# Fitting a nanobody to a Bacteroidota endonuclease

A phenylalanine juts from a helix of this putative endonuclease from Bacteroidota, offering a hydrophobic ring between a tyrosine and an arginine. Here a nanobody modelled against that surface is changed one substitution at a time, and each step is compared with the reference, the best design so far. All structures and outcomes come from computational prediction, with nothing measured in an assay.

Target sequence: MACYFYILRSARLDKFYVGHTCEDLEERIRKHLSNHSGFTAKSKDWELVYHEEFSDKGAAYFRERTVKAWKSKKKINDLINSIG

Starting nanobody: QVQLVESGGGLVQAGGSLRLSCAASGFTVSTSNLGWYRQAPGKQRELVAAIFSNGSTSYADFVKGRFTISRGNAKNTVYLQMNSLSVEDTAVYYCATLKEYRGGRGATVYWGQGTQVTVSS

Predicted structure:
Amino acid sequence: MACYFYILRSARLDKFYVGHTCEDLEERIRKHLSNHSGFTAKSKDWELVYHEEFSDKGAAYFRERTVKAWKSKKKINDLINSIG
Amino acid sequence: QVQLVESGGGLVQAGGSLRLSCAASGFTVSTSNLGWYRQAPGKQRELVAAIFSNGSTSYADFVKGRFTISRGNAKNTVYLQMNSLSVEDTAVYYCATLKEYRGGRGATVYWGQGTQVTVSS
């Protein structure tokens, strides 16, 4: 089963959203953009800027919680921009 | 080699307590991200509690203040204190650590073998 840790960015809000899903990633993002409630409902310009694939939901969730625990926009930027 | 060995599981009556231990080797617990997960038969593994390298903690909503994760850094061990147990807490409990790849992109989760917790009514 393919699961994902992912990061969305809204340039308008200058904010990140960190999540995980085991559904198709494009479909998950489409749901965020059509959402009328919750954090991602605050803007319509959310874009996928980073993702990692995991073989199980628990691993993807653990990665999400670890990144959320940083509580650091700078560390999230560093992760996104560390493409070698 | 990263290894995680859980212990402390067993049979306990509802309302009772258990303390799970996770002995780690191949890495240092005090600077790592660790978590406890559980899996009931036919269910997916779910996060119970996590403790992060910066010392902060996170708990699943179903914990409702009943469980506490902690580190015994001198013993390179992570603990889960479980109080006020109910039948719904019956599961195999797994210790896990998340290790980021060099450069920070990507990560791998290492799992222990699990310890059975059975809560009888």

Residues are numbered sequentially along each chain, with no antibody numbering scheme. In the starting model, the target's phenylalanine, F62, meets the binder's Y37, A96, L98 and V109. The binder's CDR2 loop lies farther along the helix, by target R65, T66 and A69, while CDR3 reaches around target R63 to a neighbouring strand.

## 1. F52->S

Putting serine in place of F52 in the binder's CDR2 is predicted to be very harmful. The phenylalanine rests against target R65, T66 and A69, and without it the nanobody cannot be placed reliably. Serine is probably too small to cover this stretch of helix.

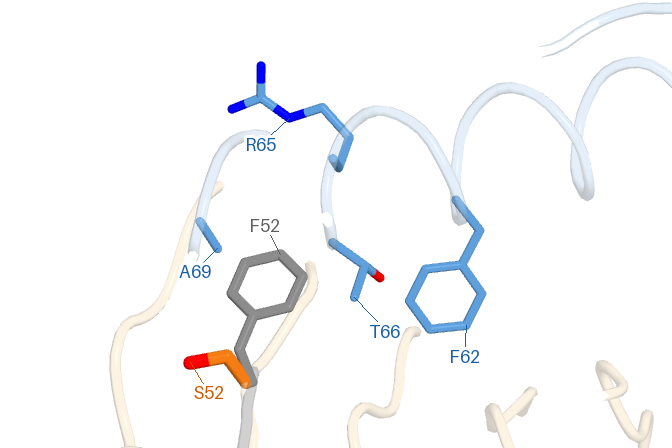
F52->S laid onto the earlier design's pose, with the old side chain in gray, the new one in orange, and target F62, R65, T66 and A69 in blue. Only one of the repeated predictions is pictured each time, with dashes for its possible hydrogen bonds; a bond that most other predictions lack is treated as absent in the text.

## 2. N54->D

With N54->D, also in CDR2, the design ranks lower. The asparagine hydrogen-bonds to the backbone of target A69, whereas the variant has no dependable pose. Aspartate has a similar shape but lacks the amide's hydrogen-bond donor, which a backbone carbonyl would need.

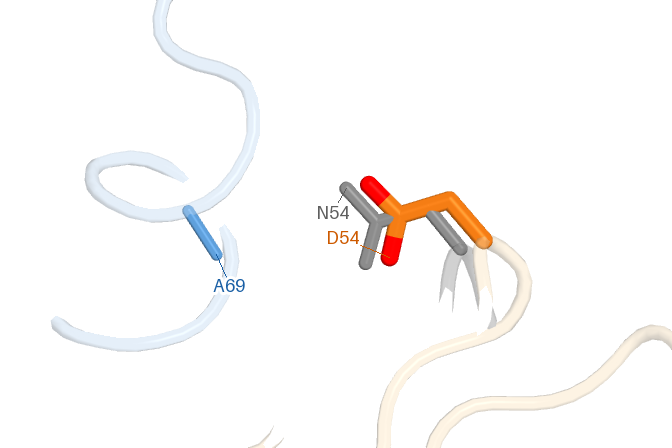
N54->D beside target A69.

## 3. T97->V

At the base of CDR3, T97->V is predicted to be helpful, and the variant becomes the reference. Threonine and valine both merely graze target F62, so the contacts do not explain the gain. Exchanging a hydroxyl for a methyl may suit the nanobody's own packing beneath the loop.

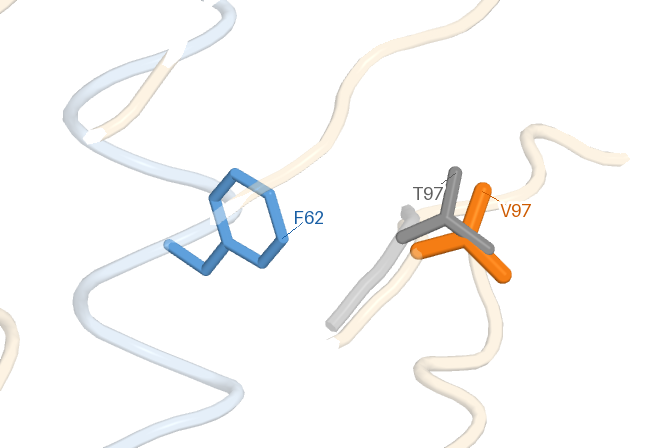
T97->V with target F62.

## 4. G103->S

The CDR3 substitution G103->S ranks about level with the reference and is not kept. Glycine only brushes target S82, and so does serine. There seems to be room here for a small side chain, but little for it to do.

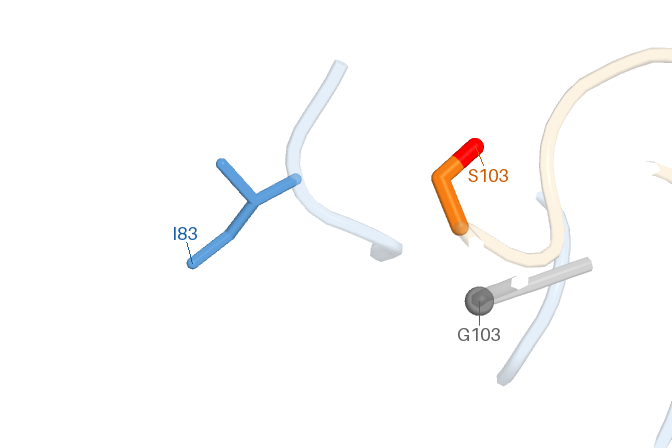
G103->S near target I83.

## 5. S58->Q

The modelled interaction gets stronger with S58->Q in CDR2. Serine makes a hydrogen bond to target R65. Glutamine keeps that partner, lies against it, and also hydrogen-bonds to target Y61. Its longer reach and polar tip plausibly outweigh a loss elsewhere, as the binder's R105 gives up hydrogen bonds to the backbone of target L79 and I80. Q58 joins V97 in the reference.

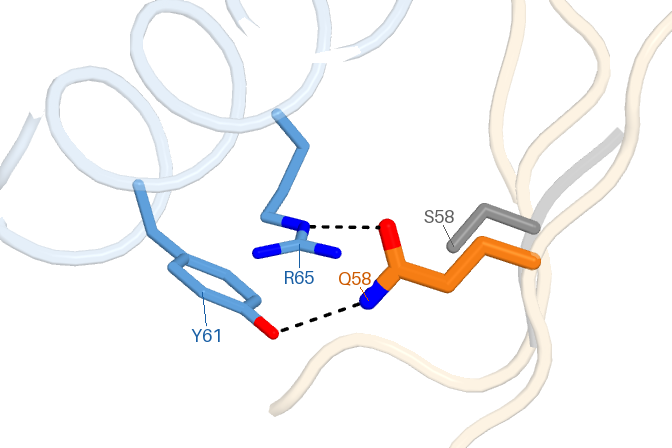
S58->Q with target Y61 and R65.

## 6. F52->Q

A nanobody carrying F52->Q is predicted to bind more weakly. Glutamine still touches target T66 and A69 and adds a hydrogen bond to T66, but loses the ring's contact with R65. Nearby, the binder's Q58 shifts its hydrogen bond from the side chain of target R65 to its backbone. A new polar contact apparently does not repay the loss of a broad aromatic face, and F52 stays.

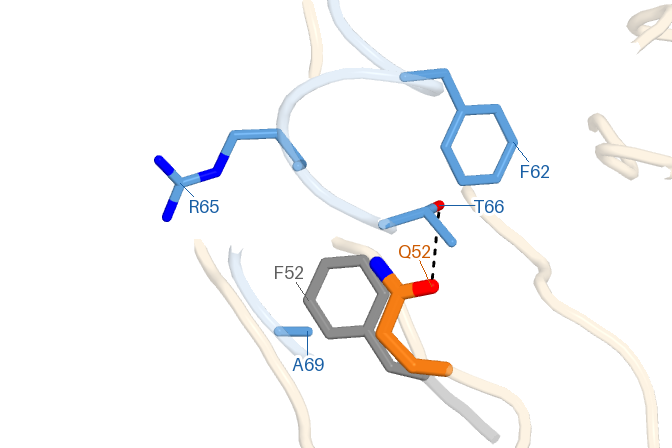
F52->Q among target F62, R65, T66 and A69.

## 7. G106->A

Adding a methyl group to CDR3 through G106->A makes the design rank far lower. In the reference, the glycine backbone hydrogen-bonds to target E52, on the strand beside the helix. The alanine variant yields no trustworthy complex. Such a close approach may leave no space for a side chain, or may require backbone angles that glycine adopts most easily.

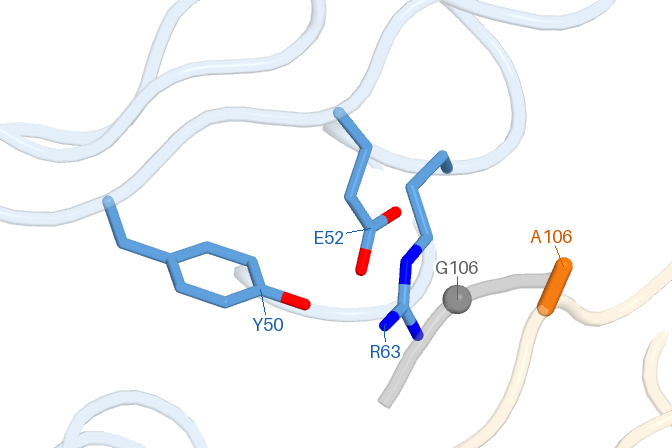
G106->A superimposed on the earlier design's pose, with target Y50, E52 and R63.

## 8. A96->D

A96->D, at the start of CDR3, is predicted to be strongly harmful. Alanine sits at the edge of target F62, just in contact, and with aspartate the binding arrangement becomes uncertain. So light a contact is unlikely to account for the drop. The likelier cost is burying a charge beside a hydrophobic ring.

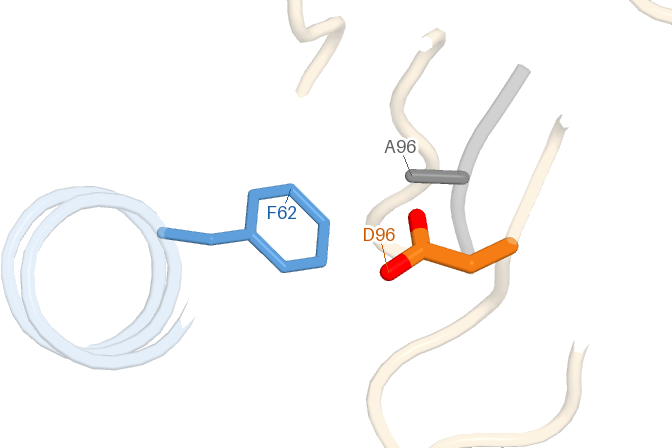
A96->D next to target F62.

## 9. G106->E

The modelled interaction gets much weaker with G106->E in CDR3. Where glycine brings its backbone up to target E52 for a hydrogen bond, glutamate leaves no reliable pose to inspect. Repulsion between the two acids could contribute, but neutral alanine also fares badly, which points to a need for glycine itself.

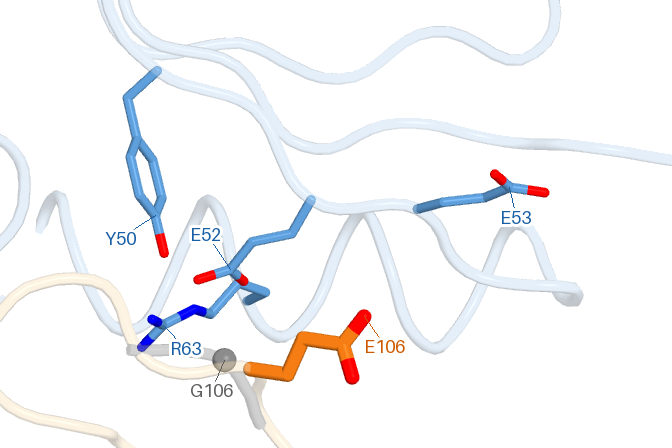
G106->E placed on the earlier design's pose, with target Y50, E52, E53 and R63.

## 10. F52->L

Changing CDR2 by F52->L gives a design that ranks far below the reference. The ring spans target R65, T66 and A69, while the leucine variant finds no convincing placement. Hydrophobicity alone seems insufficient, since a branched side chain does not reproduce the flat surface of phenylalanine.

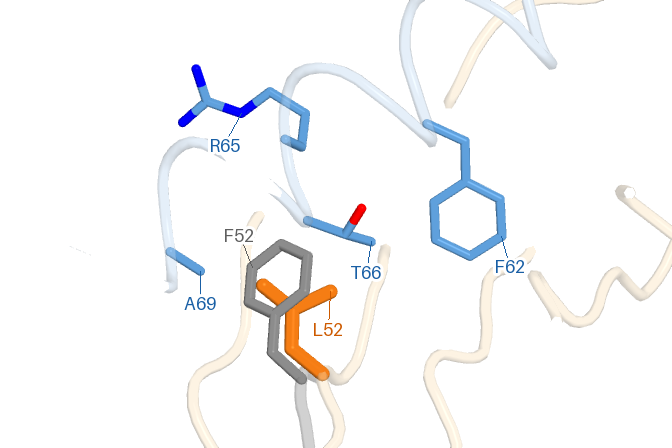
F52->L with target F62, R65, T66 and A69.

## 11. Q58->V

Q58->V in CDR2 is predicted to weaken binding, so glutamine remains. Its hydrogen bonds to target Y61 and R65 disappear, and valine only skims R65. A short, nonpolar side chain appears to lack both the reach and the chemistry for these partners.

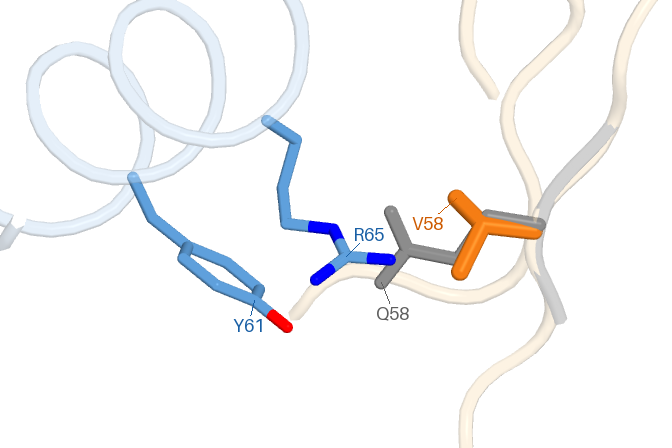
Q58->V beside target Y61 and R65.

## 12. G35->A

In CDR1, G35->A ranks higher and is carried forward with Q58 and V97. Glycine hardly reaches target F62, but the alanine methyl sits against the ring. The binder's N33 also gains contact with F62, and its R105 with target I83. The methyl probably fills a small gap and lets the surfaces settle together.

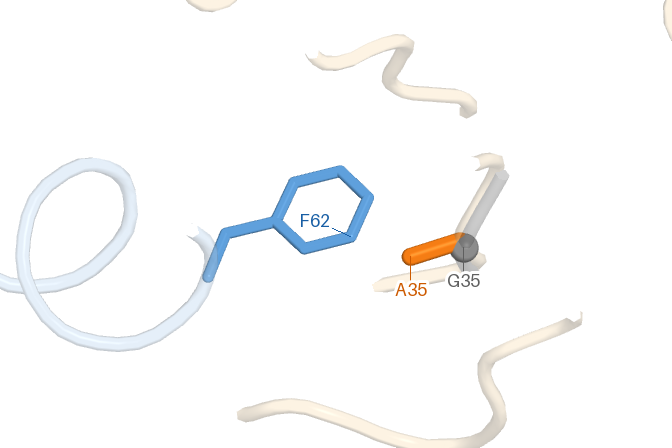
G35->A with target F62.

## 13. G103->S

On the updated reference, G103->S is predicted to be harmless but brings no clear gain, and glycine is retained. Where glycine brushes target S82, serine now rests against G84. The binder's R105 gains a hydrogen bond to the backbone of target L79 while losing its packing with I83. These exchanges near the end of the target chain may cancel, or simply matter little.

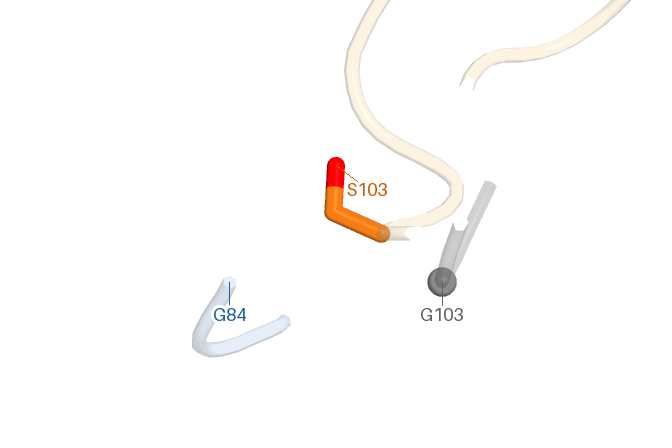
G103->S beside target G84.

## 14. N33->S

With N33->S in CDR1, the nanobody is predicted to bind far more weakly. Asparagine fits against target F62 and T66, and the serine variant has no well-defined position on the target. Although polar, asparagine seems to serve as a packing residue here, filling space that serine cannot.

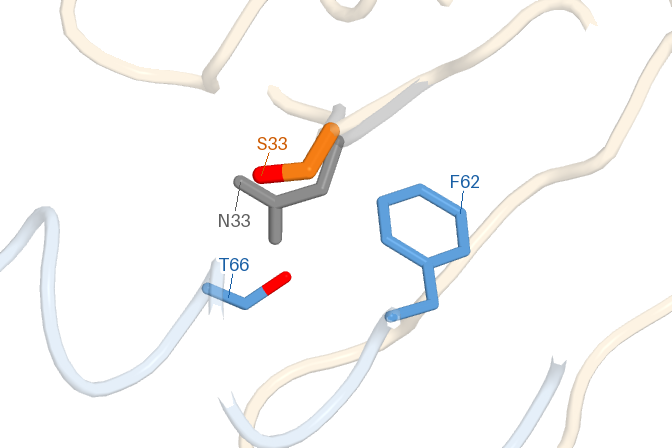
N33->S overlaid on the earlier design's pose, with target F62 and T66.

## 15. S56->I

S56->I in CDR2 leaves the modelled interaction essentially unchanged and is not adopted. Serine has only a glancing contact with target A69, while isoleucine reaches K71. Touching a flexible lysine at the rim of the site may be worth little, so an added contact need not improve a design.

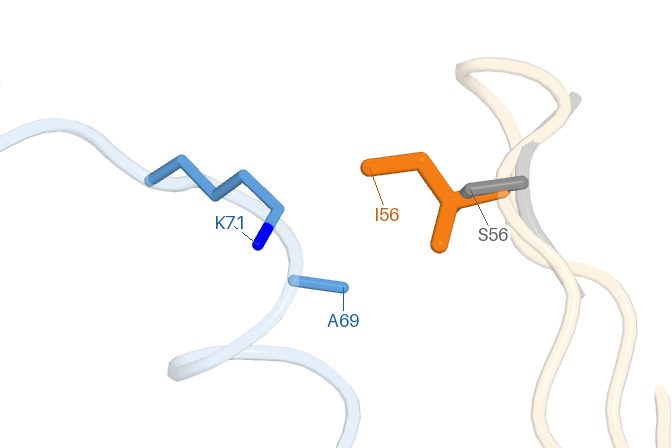
S56->I with target A69 and K71.

## 16. E100->A

The CDR3 substitution E100->A is predicted to do substantial harm. Glutamate forms a salt bridge with target R63, which alanine cannot make, and the variant's pose is unreliable. The charge pair probably anchors the loop around an arginine that the binder's G104 and A107 also contact.

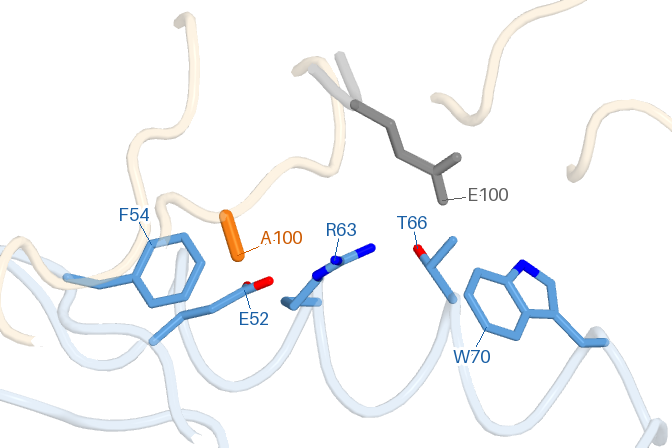
E100->A on the earlier design's pose, with target E52, F54, R63, T66 and W70.

## 17. F52->W

Enlarging the CDR2 ring through F52->W makes the design rank much lower. Phenylalanine's fit against target R65, T66 and A69 gives way to an uncertain complex. Tryptophan may be too bulky for the space. Together with serine, glutamine and leucine, it suggests that this position selects for both size and shape.

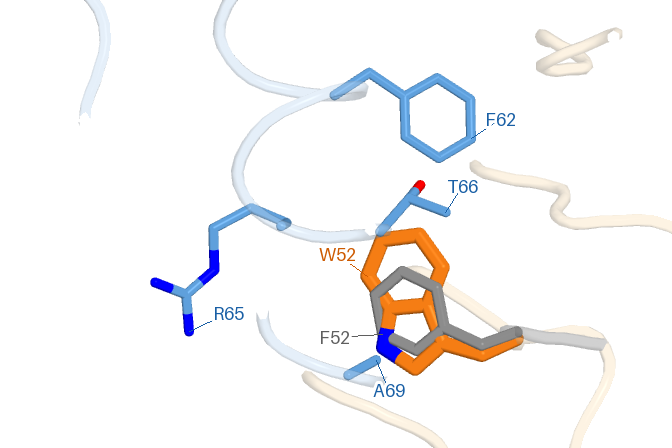
F52->W laid onto the earlier design's pose, with target F62, R65, T66 and A69.

## 18. Q58->W

The modelled interaction gets weaker with Q58->W in CDR2. Tryptophan lies against target Y61 and R65 but hydrogen-bonds to neither. Packing is also lost between binder A96 and target F62, binder L98 and target T66, and binder R105 and target I83. As with valine, the missing hydrogen bonds are a likely cause, and the large ring may also nudge the nanobody out of place.

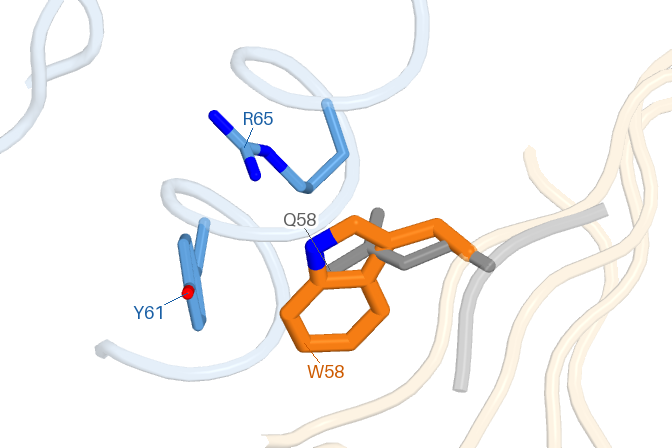
Q58->W with target Y61 and R65.

## 19. A35->M

A35->M in CDR1 is predicted to be highly harmful, and alanine stays. Its methyl meets target F62, whereas the methionine variant cannot be positioned with confidence. With alanine ranking above both glycine and methionine, the gap beside the ring looks about one methyl deep.

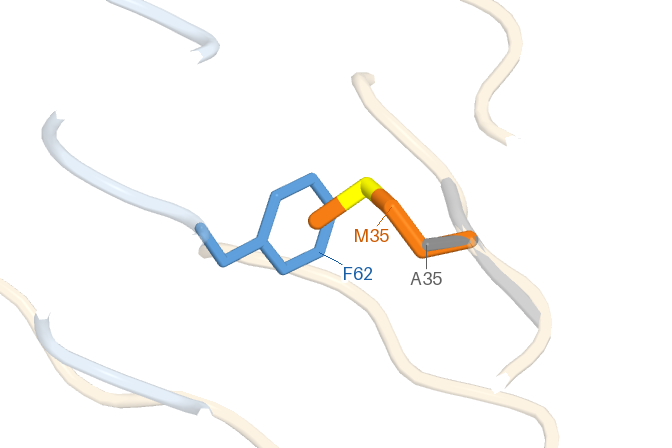
A35->M superimposed on the earlier design's pose, beside target F62.

## The resulting design

The best design carries G35->A/S58->Q/T97->V. It ranks far higher than the starting nanobody, although its interface is predicted with only moderate confidence.

Final nanobody: QVQLVESGGGLVQAGGSLRLSCAASGFTVSTSNLAWYRQAPGKQRELVAAIFSNGSTQYADFVKGRFTISRGNAKNTVYLQMNSLSVEDTAVYYCAVLKEYRGGRGATVYWGQGTQVTVSS

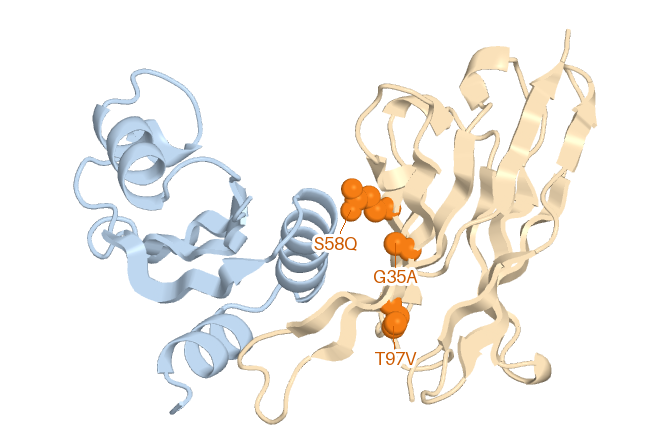
The whole final complex, with the target in pale blue, the binder in pale orange, and side chains that differ from the start as orange spheres.

## What this target wants from a binder

The predictions favor a snug, uncharged pocket around target F62, lined by the binder's N33, A35, A96, L98 and V109. Alanine suits position 35 and asparagine suits 33, while methionine at 35, serine at 33 and aspartate at 96 are all to be avoided. Valine is preferred to threonine at neighbouring position 97, for reasons the contacts do not reveal. The framework extends this surface, with binder Y37 and W111 on target G58 and binder L47 on target Y61, though no step tests those positions.

Along the helix, the models prefer phenylalanine at binder position 52 over every smaller or larger replacement tried. They also favor two amides in CDR2: N54 for its hydrogen bond to the backbone of target A69, and Q58 for bridging target Y61 and R65. An acid at 54, or a hydrophobic side chain at 58, is expected to weaken binding.

In CDR3, the predictions favor the binder's acidic E100 opposite target R63, and glycine at 106, where the backbone meets target Y50 and E52. Binder positions 56 and 103 at the rim accept the substitutions tried without benefiting from them. Overall, the predicted gains come from modest adjustments that leave the aromatic contact, the salt bridge and the close backbone approach intact.